Reshaping a nanobody interface with peptidyl-tRNA hydrolase

A helical methionine of the target, a vertebrate peptidyl-tRNA hydrolase, lay among phenylalanine, tyrosine and leucine side chains of the starting nanobody. Beside that helix, a target strand offered its backbone to the nanobody's third binding loop.

Target sequence: LDSQHSQDVNPVFLQQLRELDIPEEAAKQALLHTRNVSAEEAAMYYFNKLENEEEGDDDLMFKMVFVVNMDLAMGVGKVSLVVWMCSVFMYMIHLEETAWTFDTRAKKVVVQGTNVAHLLELQALAMSLSLPTYLVQDAGLTQVEAGSRTVLAIMGEEEIVNNVTGSLKLL

Starting binder: QLQLVESGGGLVQAGGSLRLSCTASGSSDSMGWFRQGPGKEREFVASIITRSGNTYYVDSVKGRFTISRDNAKNTLYLQMNSLKSEDTAVYYCAAYTVRGHTMDLHWGKGTRVTVSS

Backbone model:
């Protein structure tokens, strides 16, 4: 009943933000986010958020993780190529309207997976969390056998993706 | 299974043009062009989604390269204009087919483009 913090903004700070041409609703949100410490802090929050108008709120970072099948002993160049191709496809299939923006803002991380069984276990977990995920099979290059399952791609909100892959060693 | 055959590479002077072709033995969900320059890693150039026709380009080729597809012939094209020496590379055709939660990656053998000054 009395825990309604959203209506408890400092009116002096609010007026100072309104004098800076910050819209009233945005000023209230900035004050609440910065805990009514000062108009300056709220204004800095608002202007920093405005400057980063790309949909990249830090709390909502999207992340792509690529789990490499280390059993295949692929060279660095092959791994990089597979990872890049997966990232392009996932953008175009799942985030088509924002594909180029996602490339500039989304974190891309490459981690070590032990073998195919490990990748399949991780994929099942990602699917249980409703994360987009694809297991890449190589059908055309001679460096690995046809049908080799090379890389598992998982994407989604960073905190959720970290639940699946956060303990894996970086490549 | 899915086979990709590139053609159209060659030697061209800076500022010139080339058109690359890639004929596929069947359909795919997306096709694209990648390239590998001397001493460099293979990089993405351009792609097209088969169903929507939507295209995407790496920034360094925007306005100079155009990707297109002839659906009836299963043939992918890359029109390269205003070529620069940095465009020298082996160009690879690639295709992805998606089956549930599996992506099948198919490659061509590549066609060489050399841009001389």
């Amino acid at each position: 009943l009395d825990s309604q913090h959203s209506q408890d903004v400092n009116p002096v700070f609010l007026q100072q933000l309104r004098e800076l041409d910050i819209p009233e609703e945005a000023a209230k949100q900035a004050l609440l986010h910065t805990r009514n410490v000062s108009a300056e802090e709220a204004a800095m929050y608002y202007f920093n958020k405005l400057e980063n108008e790309e949909e990249g709120d830090d709390d909502l970072m999207f992340k792509m993780v690529f789990v490499v099948n280390m059993d295949l002993a692929m060279g660095v160049g092959k791994v990089s190529l597979v990872v890049w191709m997966c990232s392009v496809f996932m953008y175009m299939i799942h985030l088509e309207e924002t594909a180029w923006t996602f490339d500039t803002r989304a974190k891309k991380v490459v981690v070590q997976g032990t073998n195919v069984a490990h990748l399949l276990e991780l994929q099942a977990l990602a699917m249980s969390l409703s994360l987009p995920t694809y297991l890449v099979q190589d059908a055309g290059l001679t460096q690995v056998e046809a049908g080799s399952r090379t890389v598992l791609a998982i994407m989604g909100e960073e905190e959720i993706v970290n639940n699946v892959t956060g303990s894996l060693k970086l490549l | 299974q899915l086979q990709l055959v590139e053609s159209g590479g060659g030697l061209v002077q800076a500022g010139g043009s080339l058109r690359l072709s890639c004929t596929a033995s069947g359909s795919s969900d997306s096709m694209g062009w990648f390239r590998q320059g001397p001493g460099k890693e293979r990089e993405f150039v351009a792609s097209i989604i088969t169903r929507s026709g939507n295209t995407y380009y790496v920034d360094s080729v925007k306005g100079r390269f155009t990707i297109s597809r002839d659906n009836a012939k299963n043939t992918l094209y890359l029109q390269m204009n205003s070529l620069k020496s940095e465009d020298t590379a082996v160009y690879y055709c690639a295709a992805y087919t998606v089956r549930g939660h599996t992506m099948d990656l198919h490659w061509g053998k590549g066609t060489r483009v050399t841009v001389s000054s």

All structures, and all judgments that a substitution raised, lowered or preserved binding, were computed rather than measured. Residues were numbered sequentially along each chain, not by an antibody scheme. Each round began from the best design so far, called the parent sequence.

1. Per the model, M103F moved binding far below that of the parent sequence. Binder M103 had rested against target F89, Y134 and V136 while its backbone paired with L135 and Q137. The variant could not be placed reliably; a rigid ring probably fitted poorly where flexible methionine had lain between helix and strand.

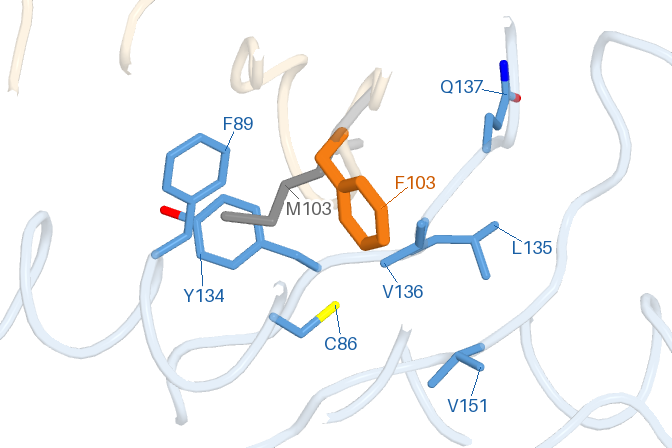
M103F laid onto the parent's pose near target F89, Y134 and V136, with the old side chain gray, the new one orange and target residues blue. Throughout, dashed lines are the polar contacts of just the one model drawn; some don't hold up in repeat predictions, and the text doesn't count them.

2. If tested, Y56P with M103Y was expected to come out far behind the parent sequence. Binder Y56 had contacted target M92, and no dependable pose emerged for the variant. Proline may have distorted the binder's strand, and tyrosine may have posed the same difficulty as phenylalanine at 103, but their effects were not separated.

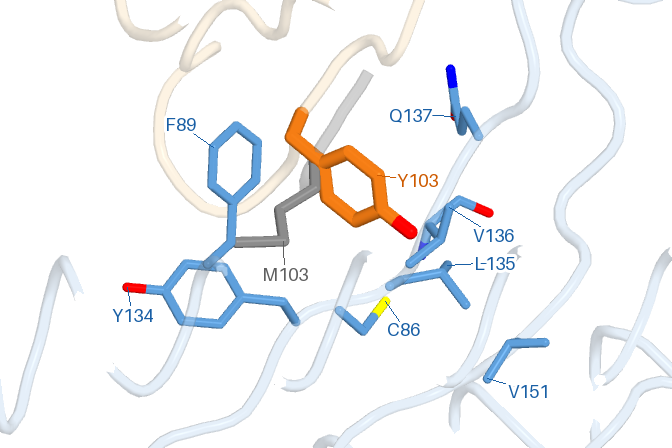
M103Y overlaid on the parent's pose beside target C86, F89, Y134 and V136.

3. After S30F and T102V, the binder showed predicted affinity on a par with the parent sequence, which was retained. Binder position 30 traded target F89 for M85, V88 and M92, while valine at 102 met target Q137 as threonine had. Broader contact brought no evident advantage.

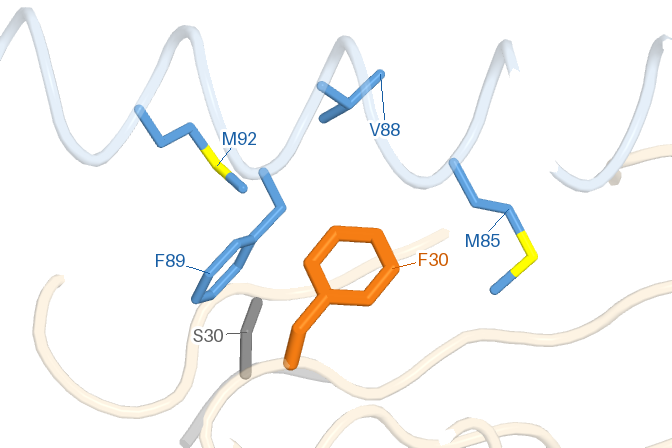
S30F among target M85, V88, F89 and M92.

4. S30L was computed to be affinity-neutral and was not kept. Leucine preserved the contact with target F89 and added V88. Together with the previous round, this suggested that binder position 30 tolerated hydrophobic bulk without profiting from it.

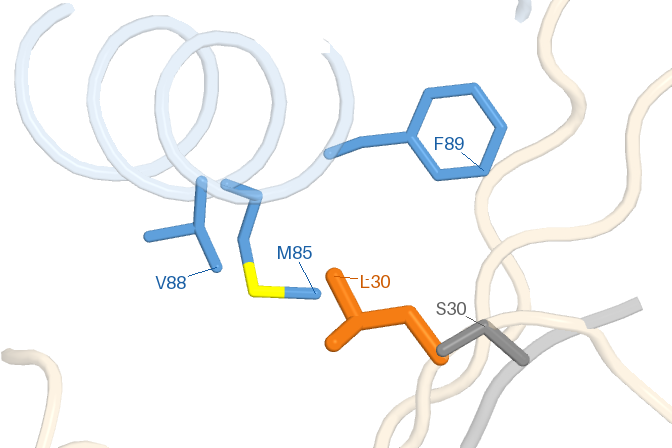
S30L beside target M85, V88 and F89.

5. The substitution L105H loosened the binder's predicted hold relative to the parent sequence. Leucine had lain against target M85, with its backbone hydrogen-bonded to Q137 and A139. The variant's placement was uncertain, but a polar ring plausibly made a poorer neighbour for methionine.

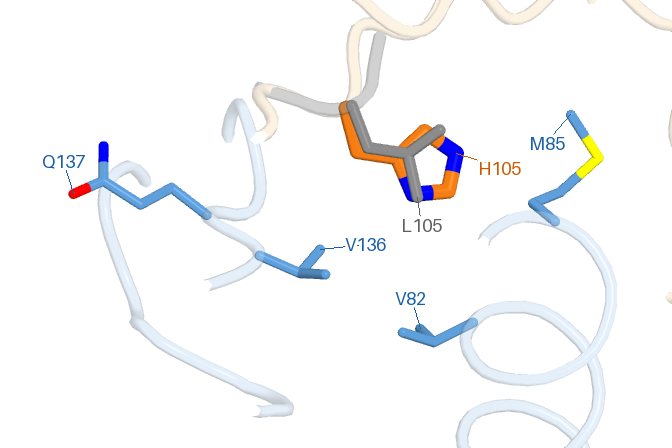
L105H near target V82, M85, V136 and Q137.

6. With Y96K, modelled binding worsened against the parent sequence. The binder's tyrosine had touched target M85, C86 and F89 and formed a hydrogen bond to the C86 backbone. No trustworthy pose was found with lysine, whose charge was probably costly to bury on this nonpolar patch.

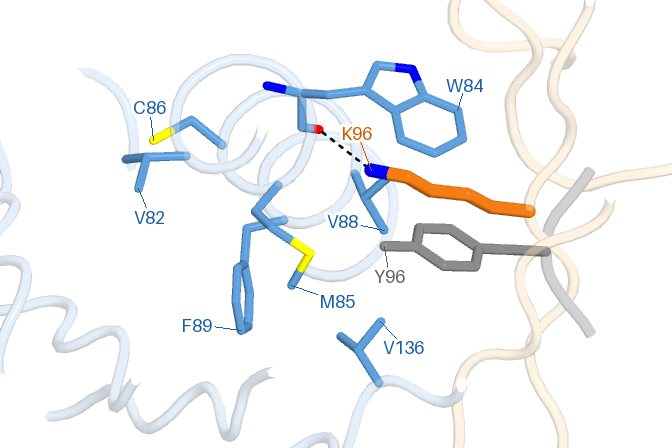
Y96K facing target M85, C86 and F89.

7. According to the model, L105T shifted binding downward from the parent sequence. The variant had no reliable pose to compare with leucine's contact at target M85. Threonine and histidine differ in shape but share polarity, so both results pointed to a need for a nonpolar side chain at binder position 105.

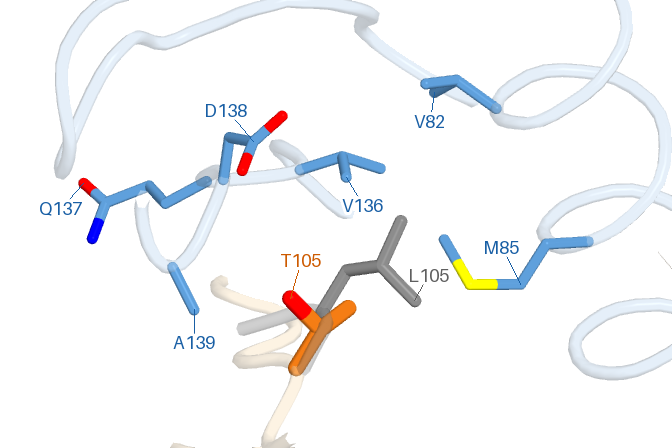
L105T near target V82, M85, Q137 and A139.

8. In a test, H106D was expected to fall far behind the parent sequence. Binder H106 had only grazed target A139, and the variant could not be positioned with confidence. So slight a contact did not explain so large a loss.

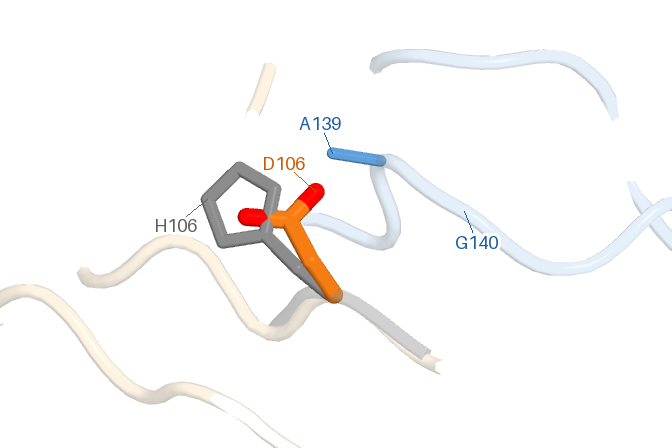
H106D superimposed on the parent's pose beside target A139 and G140.

9. After A94W and T102Y, the binder showed a predicted gain in affinity, and both entered the parent sequence. Tryptophan at 94 pressed against target M85, which alanine had scarcely reached, and binder position 102 moved from target Q137 to L135. Binder F44 and Y56 gained contacts with target M85 and W84, respectively, while binder Y96 lost its hydrogen bond to target C86. Fuller enclosure of the methionine was a plausible cause, although neither substitution could be credited alone.

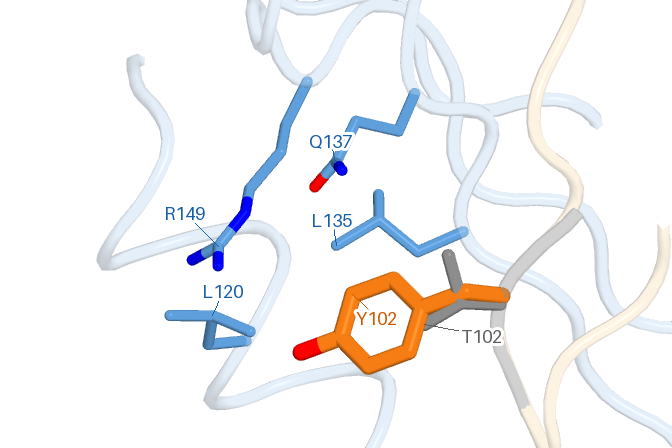
T102Y among target L120, L135, Q137 and R149.

10. I49W was computed to be strongly affinity-reducing relative to the new parent sequence. Binder I49 had nestled against target F89 and M92. The variant gave no convincing pose, perhaps because the much larger indole had no room against this part of the helix.

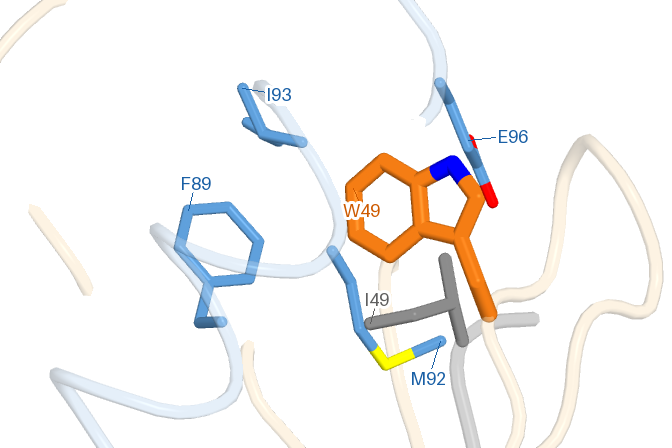
I49W beside target F89, M92, I93 and E96.

11. The substitution Y102I tightened the modelled hold over that of the parent sequence and was carried forward. The binder's tyrosine had leaned on target L135, whereas isoleucine merely brushed L135, Q137 and R149, so the contacts did not account for the gain. Isoleucine's preference for extended backbones might have helped, though the similarly branched valine had brought no gain over threonine alongside S30F.

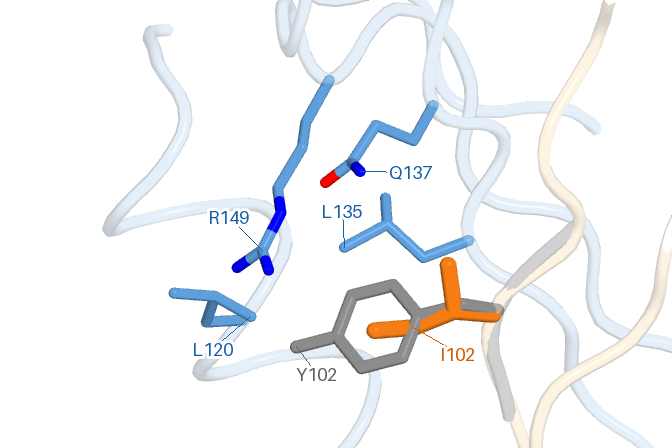
Y102I near target L120, L135, Q137 and R149.

12. With Y96L, predicted binding improved, and the variant became the parent sequence. Binder Y96, by then in contact only with target M85, gave way to a leucine against F89. Binder I102 also settled onto target Q137, and binder L105 reached target V82 and V136. Unlike lysine in the earlier background, leucine kept the patch nonpolar, and its smaller size may have let the loop sit closer.

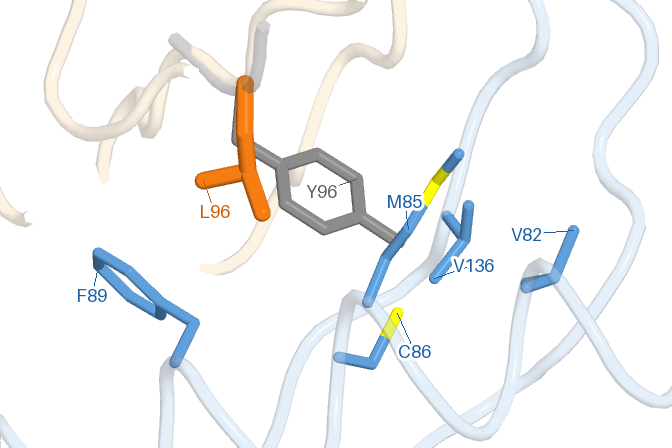
Y96L among target V82, M85, F89 and V136.

13. Per the model, D104Q moved binding neither up nor down, and the parent sequence stood. Glutamine kept aspartate's hydrogen bond to target Q137, suggesting that the negative charge was dispensable. Binder D29 lost contact with target F89, and binder L105 with target V82 and V136, at no apparent net cost.

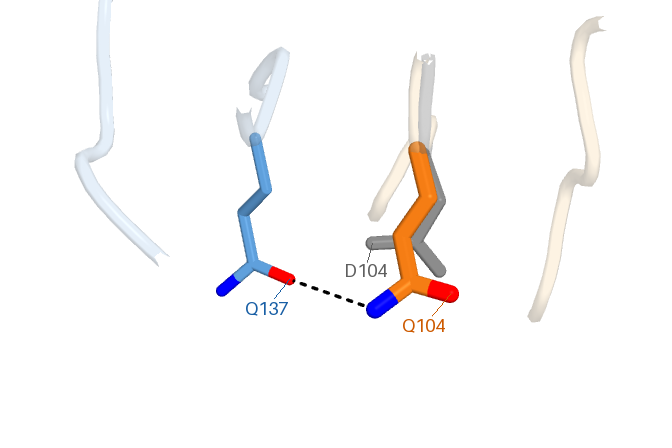
D104Q beside target Q137.

14. If tested, Y56L was expected to trail the parent sequence. The binder's tyrosine had spanned target W84, V88, M92 and F102, of which leucine reached only V88. Binder F44, V58 and W107 also lost touch with target M85, W84 and K78, respectively. The broad ring apparently covered this surface better and helped seat the binder along the helix.

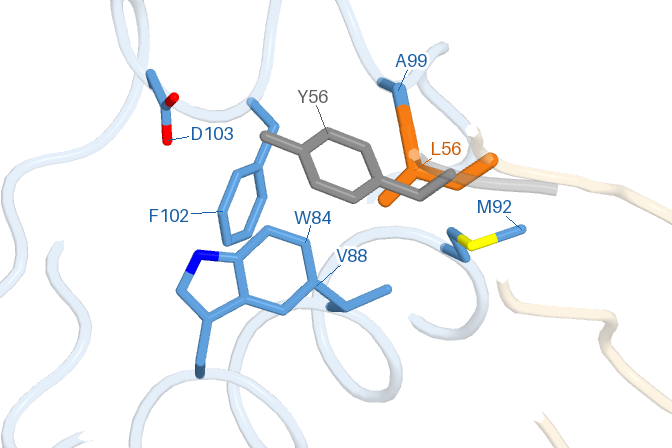
Y56L facing target W84, V88, M92 and F102.

15. After W94Y, the binder showed computed parity with the parent sequence, which kept its tryptophan. Tyrosine still met target M85, although binder I102 lost target Q137 and binder L105 lost target V82. Either aromatic ring seemed adequate beside the methionine.

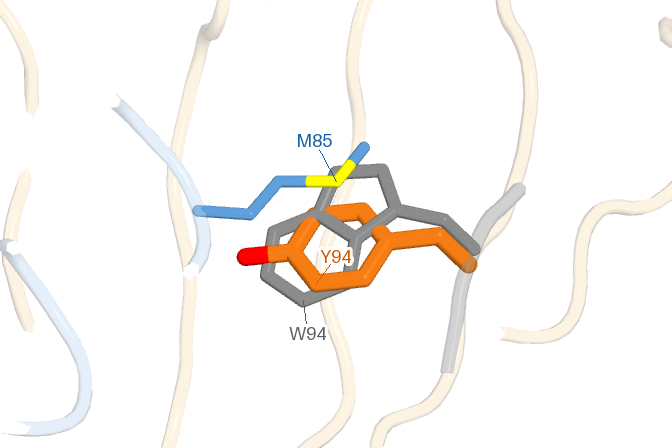
W94Y beside target M85.

The best design came from round 12 and carried A94W, Y96L and T102I relative to the start. Its predicted binding was far better than the starting binder's, and its interface was modelled with confidence.

Final binder: QLQLVESGGGLVQAGGSLRLSCTASGSSDSMGWFRQGPGKEREFVASIITRSGNTYYVDSVKGRFTISRDNAKNTLYLQMNSLKSEDTAVYYCWALTVRGHIMDLHWGKGTRVTVSS

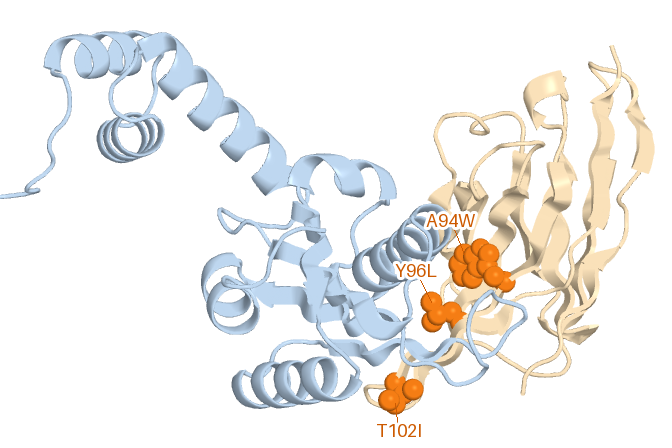
The whole final complex, with the target pale blue, the binder pale orange and side chains that differ from the start as orange spheres.

Taken together, the predictions favored a binder that paired with the target's strand while covering the adjoining helix with hydrophobic side chains. Binder H101, M103 and L105 supplied backbone hydrogen bonds to target L135, Q137 and A139. Along that stretch of the binder, the model preferred isoleucine to tyrosine at 102, flexible methionine at 103 and nonpolar leucine at 105, and it accepted either aspartate or glutamine as a hydrogen-bonding partner at 104.

Against the helix, the predictions favored an aromatic ring at binder position 94, joining F34, F44 and W107 around target M85. They also favored compact aliphatic residues at binder positions 49 and 96 against target F89, and a broad tyrosine at 56 across target W84, V88 and M92. Added bulk at binder position 30 offered no predicted benefit. The changes to avoid were aromatic rings at 103, tryptophan at 49, lysine at 96, polar residues at 105, aspartate at 106 and loss of the ring at 56.